# Fitting a minibinder to a bacterial four helix bundle

The binder covers a surface where the target's helices meet its loops: a hydrophobic patch with lysines and small polar residues around it, plus a stretch near the N-terminus. The target is a bacterial four helix bundle protein, and the binder is a 64-residue minibinder with three helices.

Target sequence: MDEKFKKSLIAQKSYEFALKVIRVLKLLDKDSANLILIRQLIRSVTSIGANIEEALGSNSKKEFIHNMNIAKKEARESLYWLRLLRDLNPKDMGKFEELLLEAEEIVRILTKIVKTSGNNQGLRTNNL

Starting binder sequence: MDFLRSDPDYAVANIFVRLGVFGNEEATREEILAALREFLEENGVEDIEEYIAVGRRMLEELAR

Folding the sequences together gives this model.
């Protein structure tokens, strides 16, 4: 296999992203607001890769698209928590900028996966 | 790999995720289709031209 084809690129990106996020979260002050948001973010960011793995093991098109949509939803939720933590922790703001770019890239990739996997039927499957 | 026995649309989408096609800025269409063919052959899929046609169609959609 050519090195251009990185095995399960989105799964790998999501796993590494989750680790990067958790490492940054360990550096934040542990006031009550941060602690709540950290818990929310750890849950959502770890769920991205977990749902991608579930999708890869699915037995049907519908199940595949469903799990990829959940992964996308969790990525968007993670993006929101990251923005809150950045804005509430201005002395740590620089630690979040790369993470925000990575979250946005993951959302874009998952959006393309869902769109391509659904084709015209994917849009209409959600209406059924 | 039970997904290879299912709907070709789903099978190719799953293979493309496994191969890292989505978000890939380095691979050409022809290289992607060659990788898809190799994956199908390595996994003993016999009527691969249907899957290749699906793959080509998906890549056209990605290019718009």
């Amino acid at each position: 296999m050519d090195e251009k084809f990185k095995k399960s690129l989105i799964a790998q990106k999501s796993y590494e992203f989750a680790l990067k996020v958790i490492r940054v979260l360990k550096l934040l002050d542990k006031d009550s607001a941060n602690l709540i948001l950290i818990r929310q973010l750890i849950r959502s960011v770890t769920s991205i890769g977990a749902n991608i793995e579930e999708a890869l093991g699915s037995n049907s098109k519908k199940e595949f698209i469903h799990n990829m949509n959940i992964a996308k939803k969790e990525a968007r939720e993670s993006l929101y928590w990251l923005r809150l933590l950045r804005d509430l922790n201005p002395k740590d703001m620089g630690k979040f900028e790369e993470l925000l770019l990575e979250a946005e890239e993951i959302v874009r990739i998952l959006t393309k996966i869902v769109k391509t996997s659904g084709n015209n039927q994917g849009l209409r499957t959600n209406n059924l | 790999m039970d997904f290879l026995r299912s709907d070709p649309d789903y099978a190719v989408a799953n293979i493309f995720v496994r191969l890292g096609v989505f978000g890939n800025e380095e691979a050409t269409r022809e290289e992607i289709l060659a990788a898809l063919r190799e994956f199908l052959e390595e996994n003993g899929v016999e009527d691969i031209e249907e899957y290749i046609a699906v793959g080509r169609r998906m890549l056209e959609e990605l290019a718009r």

Every structure and every effect on binding described here comes from computation rather than experiment. Each round makes replacements in the best design so far, and they carry forward only if predicted binding improves.

## The first helix and the loop after it

Round 1 changes N to S at position 14 and G to S at position 23. Binder N14 rests on target F64, while binder G23 grazes target L9 and I109. Does the pair compromise predicted binding?

Result: Yes, it does. S14 hardly reaches F64, while S23 hydrogen-bonds to the target's S8 backbone and presses on its S8, K13 and I109. Lost packing or a crowded loop could be responsible.

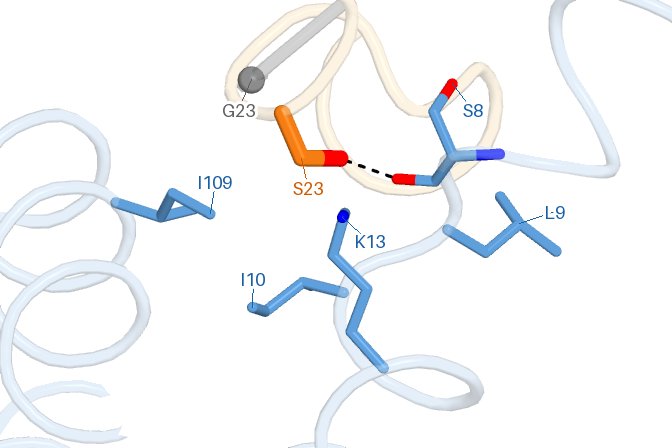
G to S at position 23 beside target S8, K13 and I109, with the old side chain gray, the new one orange and target residues blue. Throughout, dashed lines are the polar contacts of just the one model drawn; some don't hold up in repeat predictions, and the text doesn't count them.

Round 2 changes V to L at position 17, where valine sits against target L56, M68 and I113. What is the predicted consequence for target engagement?

Result: Probably no change, so valine stays. Leucine meets target L56 and F64 and makes a backbone hydrogen bond to target S8, but binder F22 loses its packing against target K112 and T116. Gains and losses may cancel.

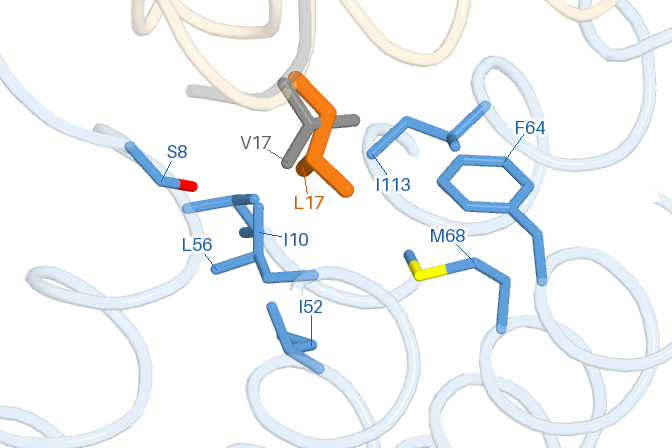
V to L at position 17, with target L56, F64, M68 and I113.

Round 3 changes E to P at position 26, a loop residue lying against target K4. How would you sum up the effect on binding?

Result: Essentially unaltered in the prediction. Proline only skims K4, while binder D9 and R18 gain packing against target N120 and L56, respectively. The glutamate seems dispensable.

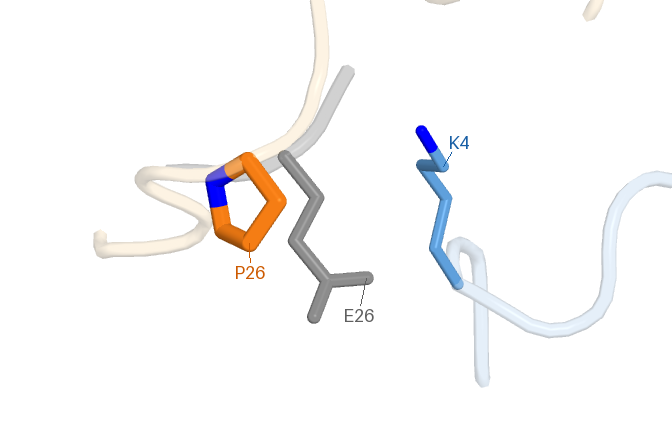
E to P at position 26, with target K4.

Round 4 changes A to R at position 13 and V to E at position 17. The alanine touches target F64 and S117, and the valine touches target L56, M68 and I113. Does this compromise predicted binding?

Result: Yes, severely, and no reliable bound arrangement emerges. Burying charge against a hydrophobic patch is a likely cause, though neither replacement can be singled out.

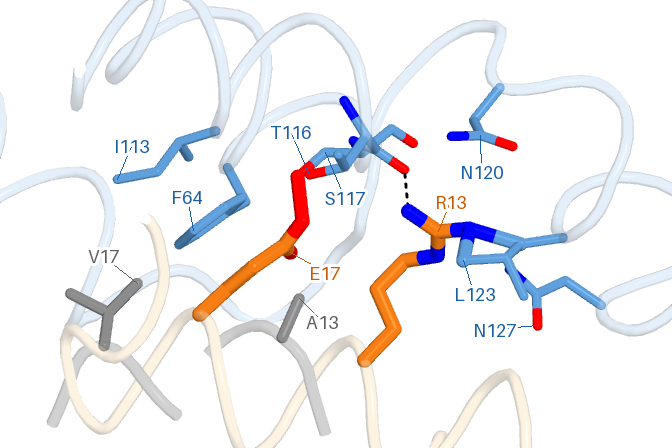
A to R at position 13 and V to E at position 17, with target F64, I113 and S117.

Round 5 changes F to Y at position 22, where the loop's phenylalanine lies on target K112, I113 and T116. What would you predict for target engagement?

Result: Probably stronger engagement, and Y22 carries forward. The ring still lies on K112 and I113, and the residue now hydrogen-bonds to T116. Tyrosine plausibly suits this boundary between nonpolar and polar surface.

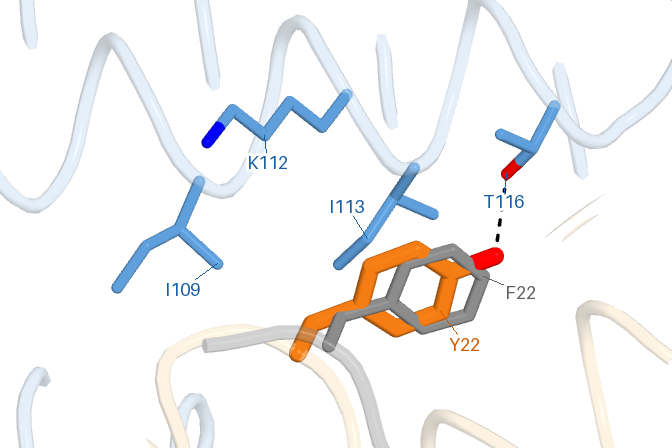
F to Y at position 22, with target K112, I113 and T116.

Round 6 changes R to Y at position 18. The arginine hydrogen-bonds to the target's L56 backbone and pairs backbone to backbone with target S8. What is the overall consequence for binding?

Result: Reduced predicted binding. Tyrosine keeps the S8 pairing but loses the bond to L56, suggesting that arginine's long, hydrogen-donating side chain matters.

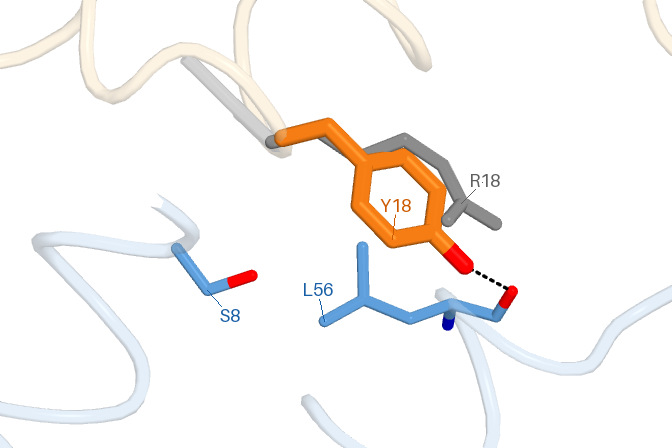
R to Y at position 18, with target S8 and L56.

Round 7 changes Y to I at position 22, where tyrosine contacts target K112 and I113 and bonds to target T116. Is predicted binding compromised relative to the best design so far?

Result: Yes. Isoleucine retains the packing, but the T116 bond disappears, as do backbone bonds from binder V17 and R18 to target S8. Hydrophobic contact alone apparently falls short of what tyrosine offers.

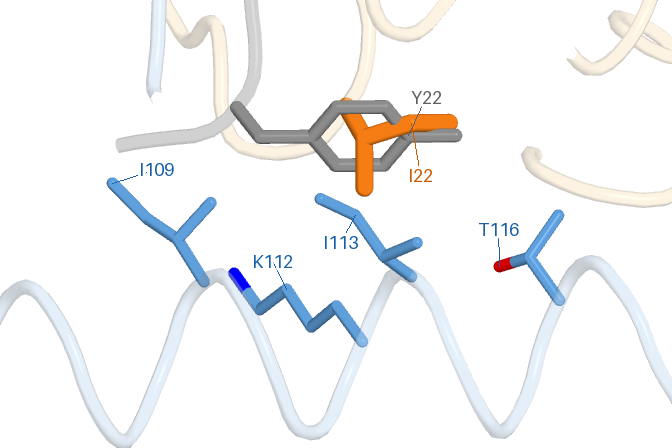
Y to I at position 22, with target K112, I113 and T116.

## Around the target's N-terminal stretch

Round 8 changes I to T at position 32 and M to I at position 58. Binder I32, in the second helix, touches target F5. Binder M58, in the third, touches target T116. What happens to predicted engagement?

Result: It probably strengthens, and both replacements carry forward. Each keeps its partner, while binder N24 and E31 gain contacts with target K4 and some contacts elsewhere vanish. The contacts give no clear explanation, and neither replacement can take sole credit.

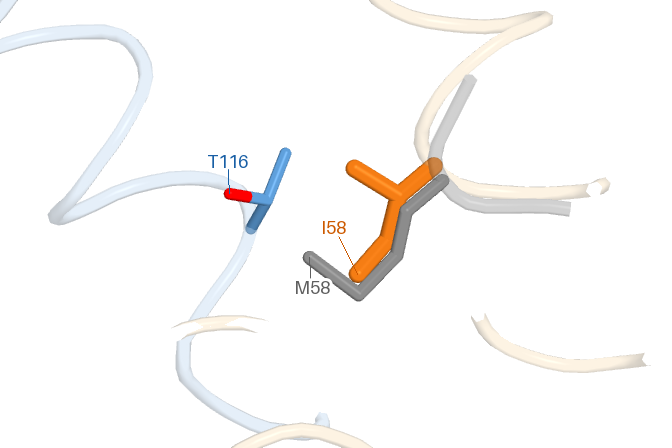
M to I at position 58, with target T116.

Round 9 changes R to D at position 18, where arginine bonds to the backbones of target S8 and L56. How does binding fare overall?

Result: It is predicted to fall. Aspartate keeps the S8 pairing and forms a salt bridge with target K7, yet, like tyrosine, loses the L56 bond. The new charge pair apparently cannot compensate.

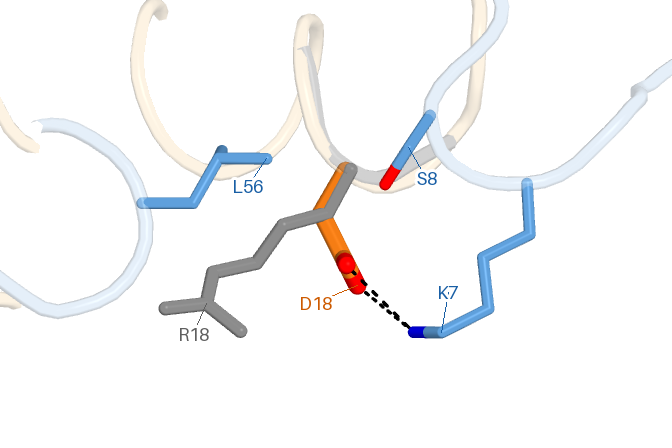
R to D at position 18, with target K7, S8 and L56.

Round 10 changes G to Y at position 20, a loop glycine in light contact with target K6, S8 and L9. Does this compromise predicted binding?

Result: Yes, greatly, and the binder cannot be placed with confidence. There may be no room for a ring, or the loop may need a backbone shape that favors glycine.

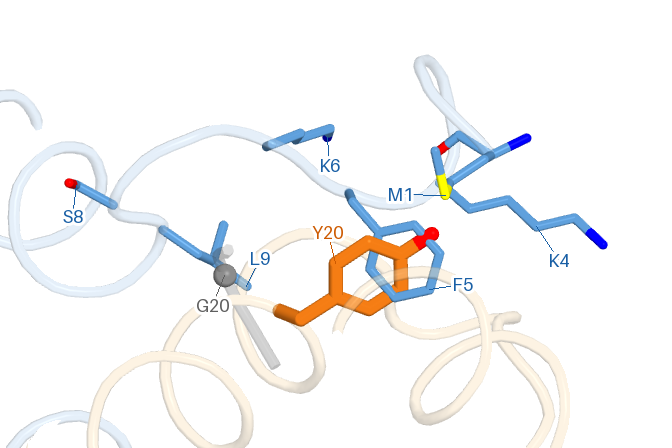
G to Y at position 20, laid onto the earlier design's pose beside target K6, S8 and L9.

Round 11 changes E to R at position 31 in the second helix. The glutamate lies against target K4 and F5, forms a salt bridge with K4, and sits near the like-charged target D2. What do you expect for engagement?

Result: Weaker engagement is predicted. Arginine keeps the F5 contact and pairs with D2, but puts positive charge beside K4. Complementing K4 seems the more valuable option.

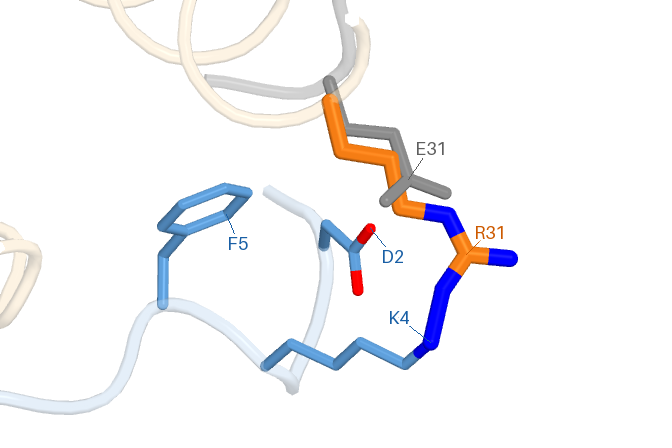
E to R at position 31, with target D2, K4 and F5.

## The helical face and its edges

Round 12 changes Y to R at position 10 and G to F at position 23. The first-helix tyrosine covers target S60, K61 and F64 and shares a backbone hydrogen bond with target S117. The glycine brushes target L9 and I109. Does predicted binding suffer?

Result: Yes, badly, with no dependable model of the complex. Arginine might repel K61, or phenylalanine might crowd the loop.

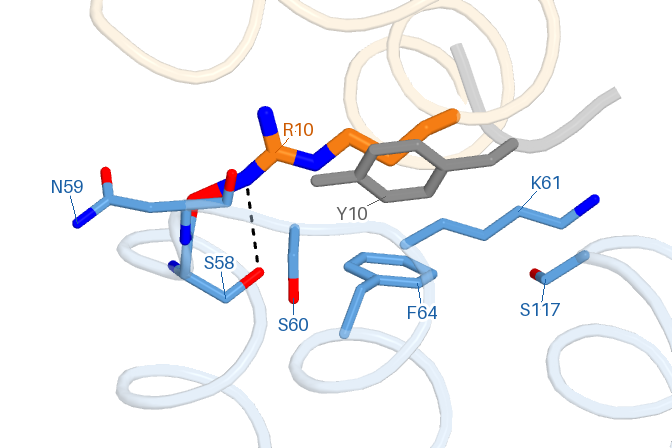
Y to R at position 10, with target S60, K61 and F64.

Round 13 changes G to K at position 23, that same glycine near target L9 and I109. What is the likely consequence for engagement?

Result: Much weaker predicted engagement. Lysine reaches target K13 and I109, but binder N24 loses its bond to target K4, and binder E31 loses packing against target K4 and F5. Every variant with a side chain here has fared worse, suggesting that the loop needs glycine, though only this round isolates the position.

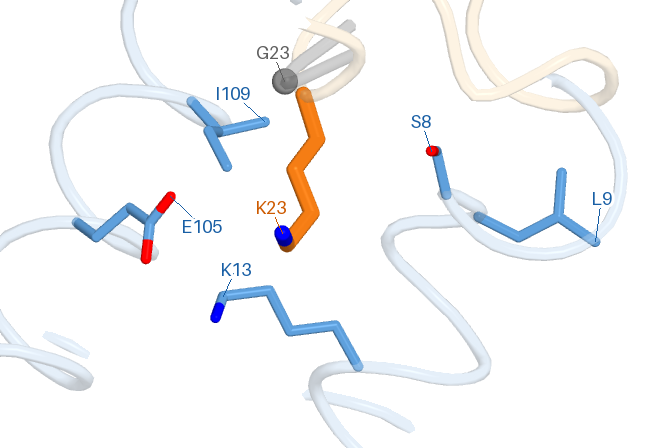
G to K at position 23, with target L9, K13 and I109.

Round 14 changes A to Y at position 13 and Y to A at position 22. Binder A13 touches target S117, while binder Y22 engages target K112, I113 and T116. What is the net effect on binding?

Result: Greatly reduced predicted binding, with the binder shifting position. Y13 lies against target F64, T116 and S117 and hydrogen-bonds to T116 and the I113 backbone, while A22 makes only faint contact. Binder N14 and V17 lose target F64 and M68, respectively. Either the added bulk or the missing ring could unseat the interface.

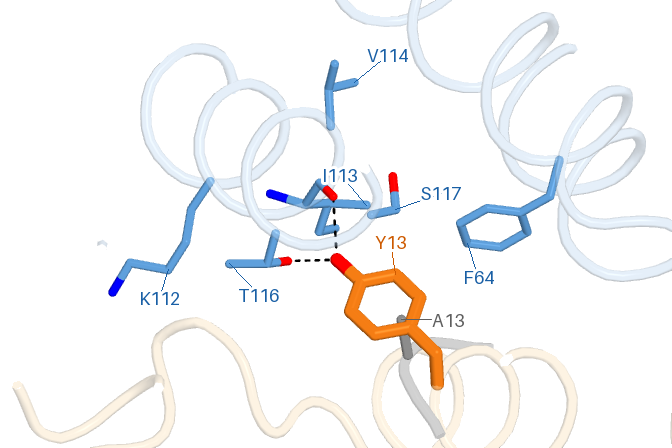
A to Y at position 13, with target F64, I113, T116 and S117.

Round 15 changes N to Y at position 14 and L to A at position 19, both in the first helix. The asparagine rests on target F64, and the leucine grazes target F5 and K6. Does the pair compromise predicted binding?

Result: No, it roughly matches the best design so far and is not kept. Y14 contacts target L56 and F64 and bonds to the L56 backbone, while A19 still grazes F5 and K6. Both may be neutral, or their effects may offset.

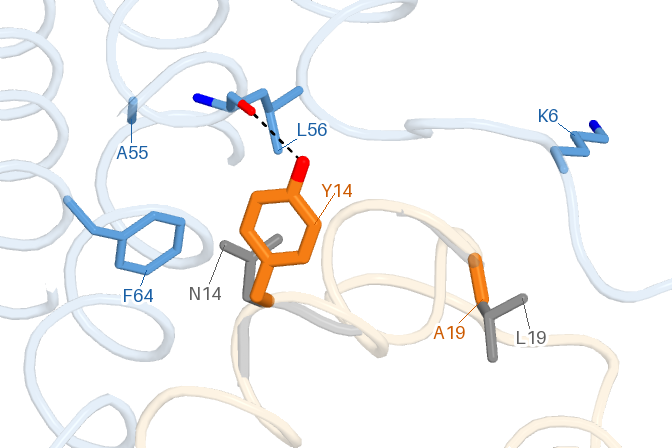
N to Y at position 14 and L to A at position 19, with target K6, L56 and F64.

Round 16 changes L to E at position 19, where leucine only skims target F5 and K6. What would you predict for engagement?

Result: Probably far weaker engagement, as the prediction finds no convincing way to dock the binder. Since alanine is tolerated alongside Y14, the trouble may be charge in nonpolar surroundings rather than the loss of leucine.

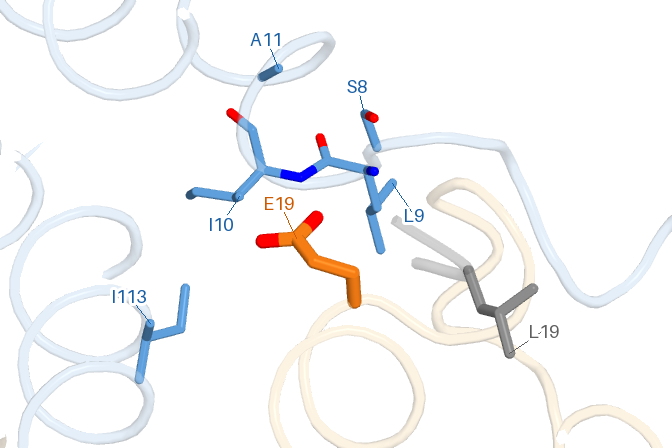
L to E at position 19, laid onto the earlier design's pose beside target L9, I10 and I113.

Round 17 changes Y to W at position 10, where tyrosine covers target S60, K61 and F64 and bonds through its backbone to target S117. How would you summarise the effect on binding?

Result: Predicted binding is about the same, so tyrosine stays. Tryptophan covers the same patch without the S117 bond, suggesting that either aromatic side chain serves.

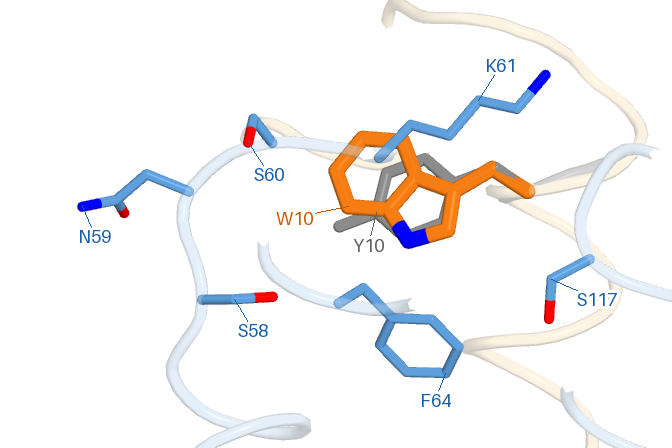
Y to W at position 10, with target S60, K61 and F64.

Round 18 changes D to Q at position 9, a first-helix aspartate that scarcely reaches target T116, S117 and G118. Does this compromise predicted binding?

Result: No, it is an improvement, and Q9 carries forward. Glutamine rests against T116 and hydrogen-bonds to its backbone, while binder E61 gains a salt bridge with target K115. Glutamine's longer reach and ability to donate a hydrogen bond probably help.

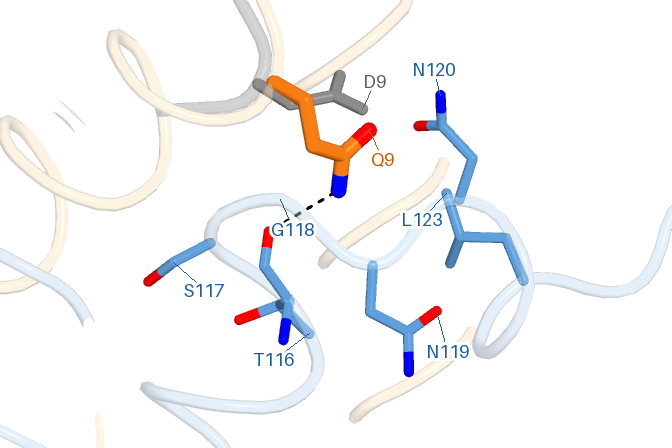
D to Q at position 9, with target T116, S117 and G118.

Round 19 changes E to R at position 38, a second-helix residue with no consistent target contact. What is the consequence for binding?

Result: Essentially unaltered predicted binding, so glutamate stays. Arginine just brushes target D2, probably too loosely for the opposite charges to help.

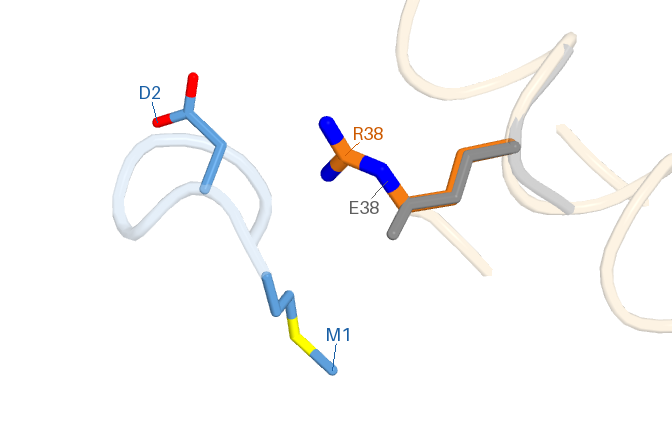
E to R at position 38, with target M1 and D2.

## The whole interface

The best design overall comes from round 18 and is predicted to bind far better than the start. It carries D to Q at position 9, F to Y at position 22, I to T at position 32 and M to I at position 58.

Final binder sequence: MDFLRSDPQYAVANIFVRLGVYGNEEATREETLAALREFLEENGVEDIEEYIAVGRRILEELAR

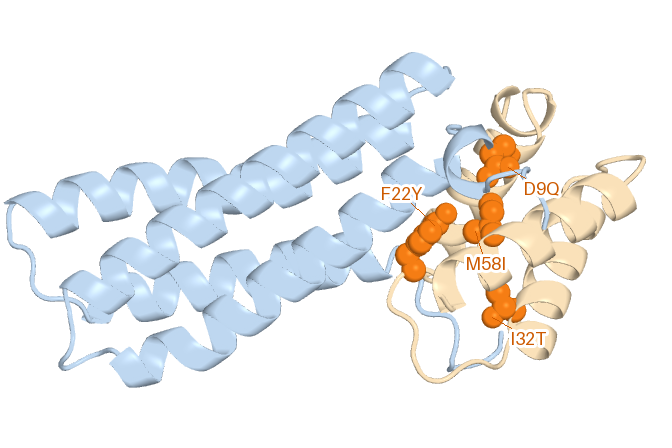
The final complex, with the target pale blue, the binder pale orange and side chains that differ from the start as orange spheres.

The predictions favor an uncharged face against target L56, F64, M68 and I113, with an aromatic residue at binder position 10, a small one at 13 and an aliphatic one at 17. Around it, they favor hydrogen-bond donors: binder Q9 and Y22 for target T116, and binder R18 for the target's L56 backbone. Binder E31 complements target K4, while binder T32 and I58 are supported only as a pair.

The predictions disfavor replacing the binder's loop glycines at 20 and 23, putting negative charge at 19, reversing the charge at 31, or giving up R18 or Y22. Charging positions 13 and 17 together also fares badly. A new salt bridge or hydrogen bond is no guarantee of better predicted binding, especially when it costs an existing contact.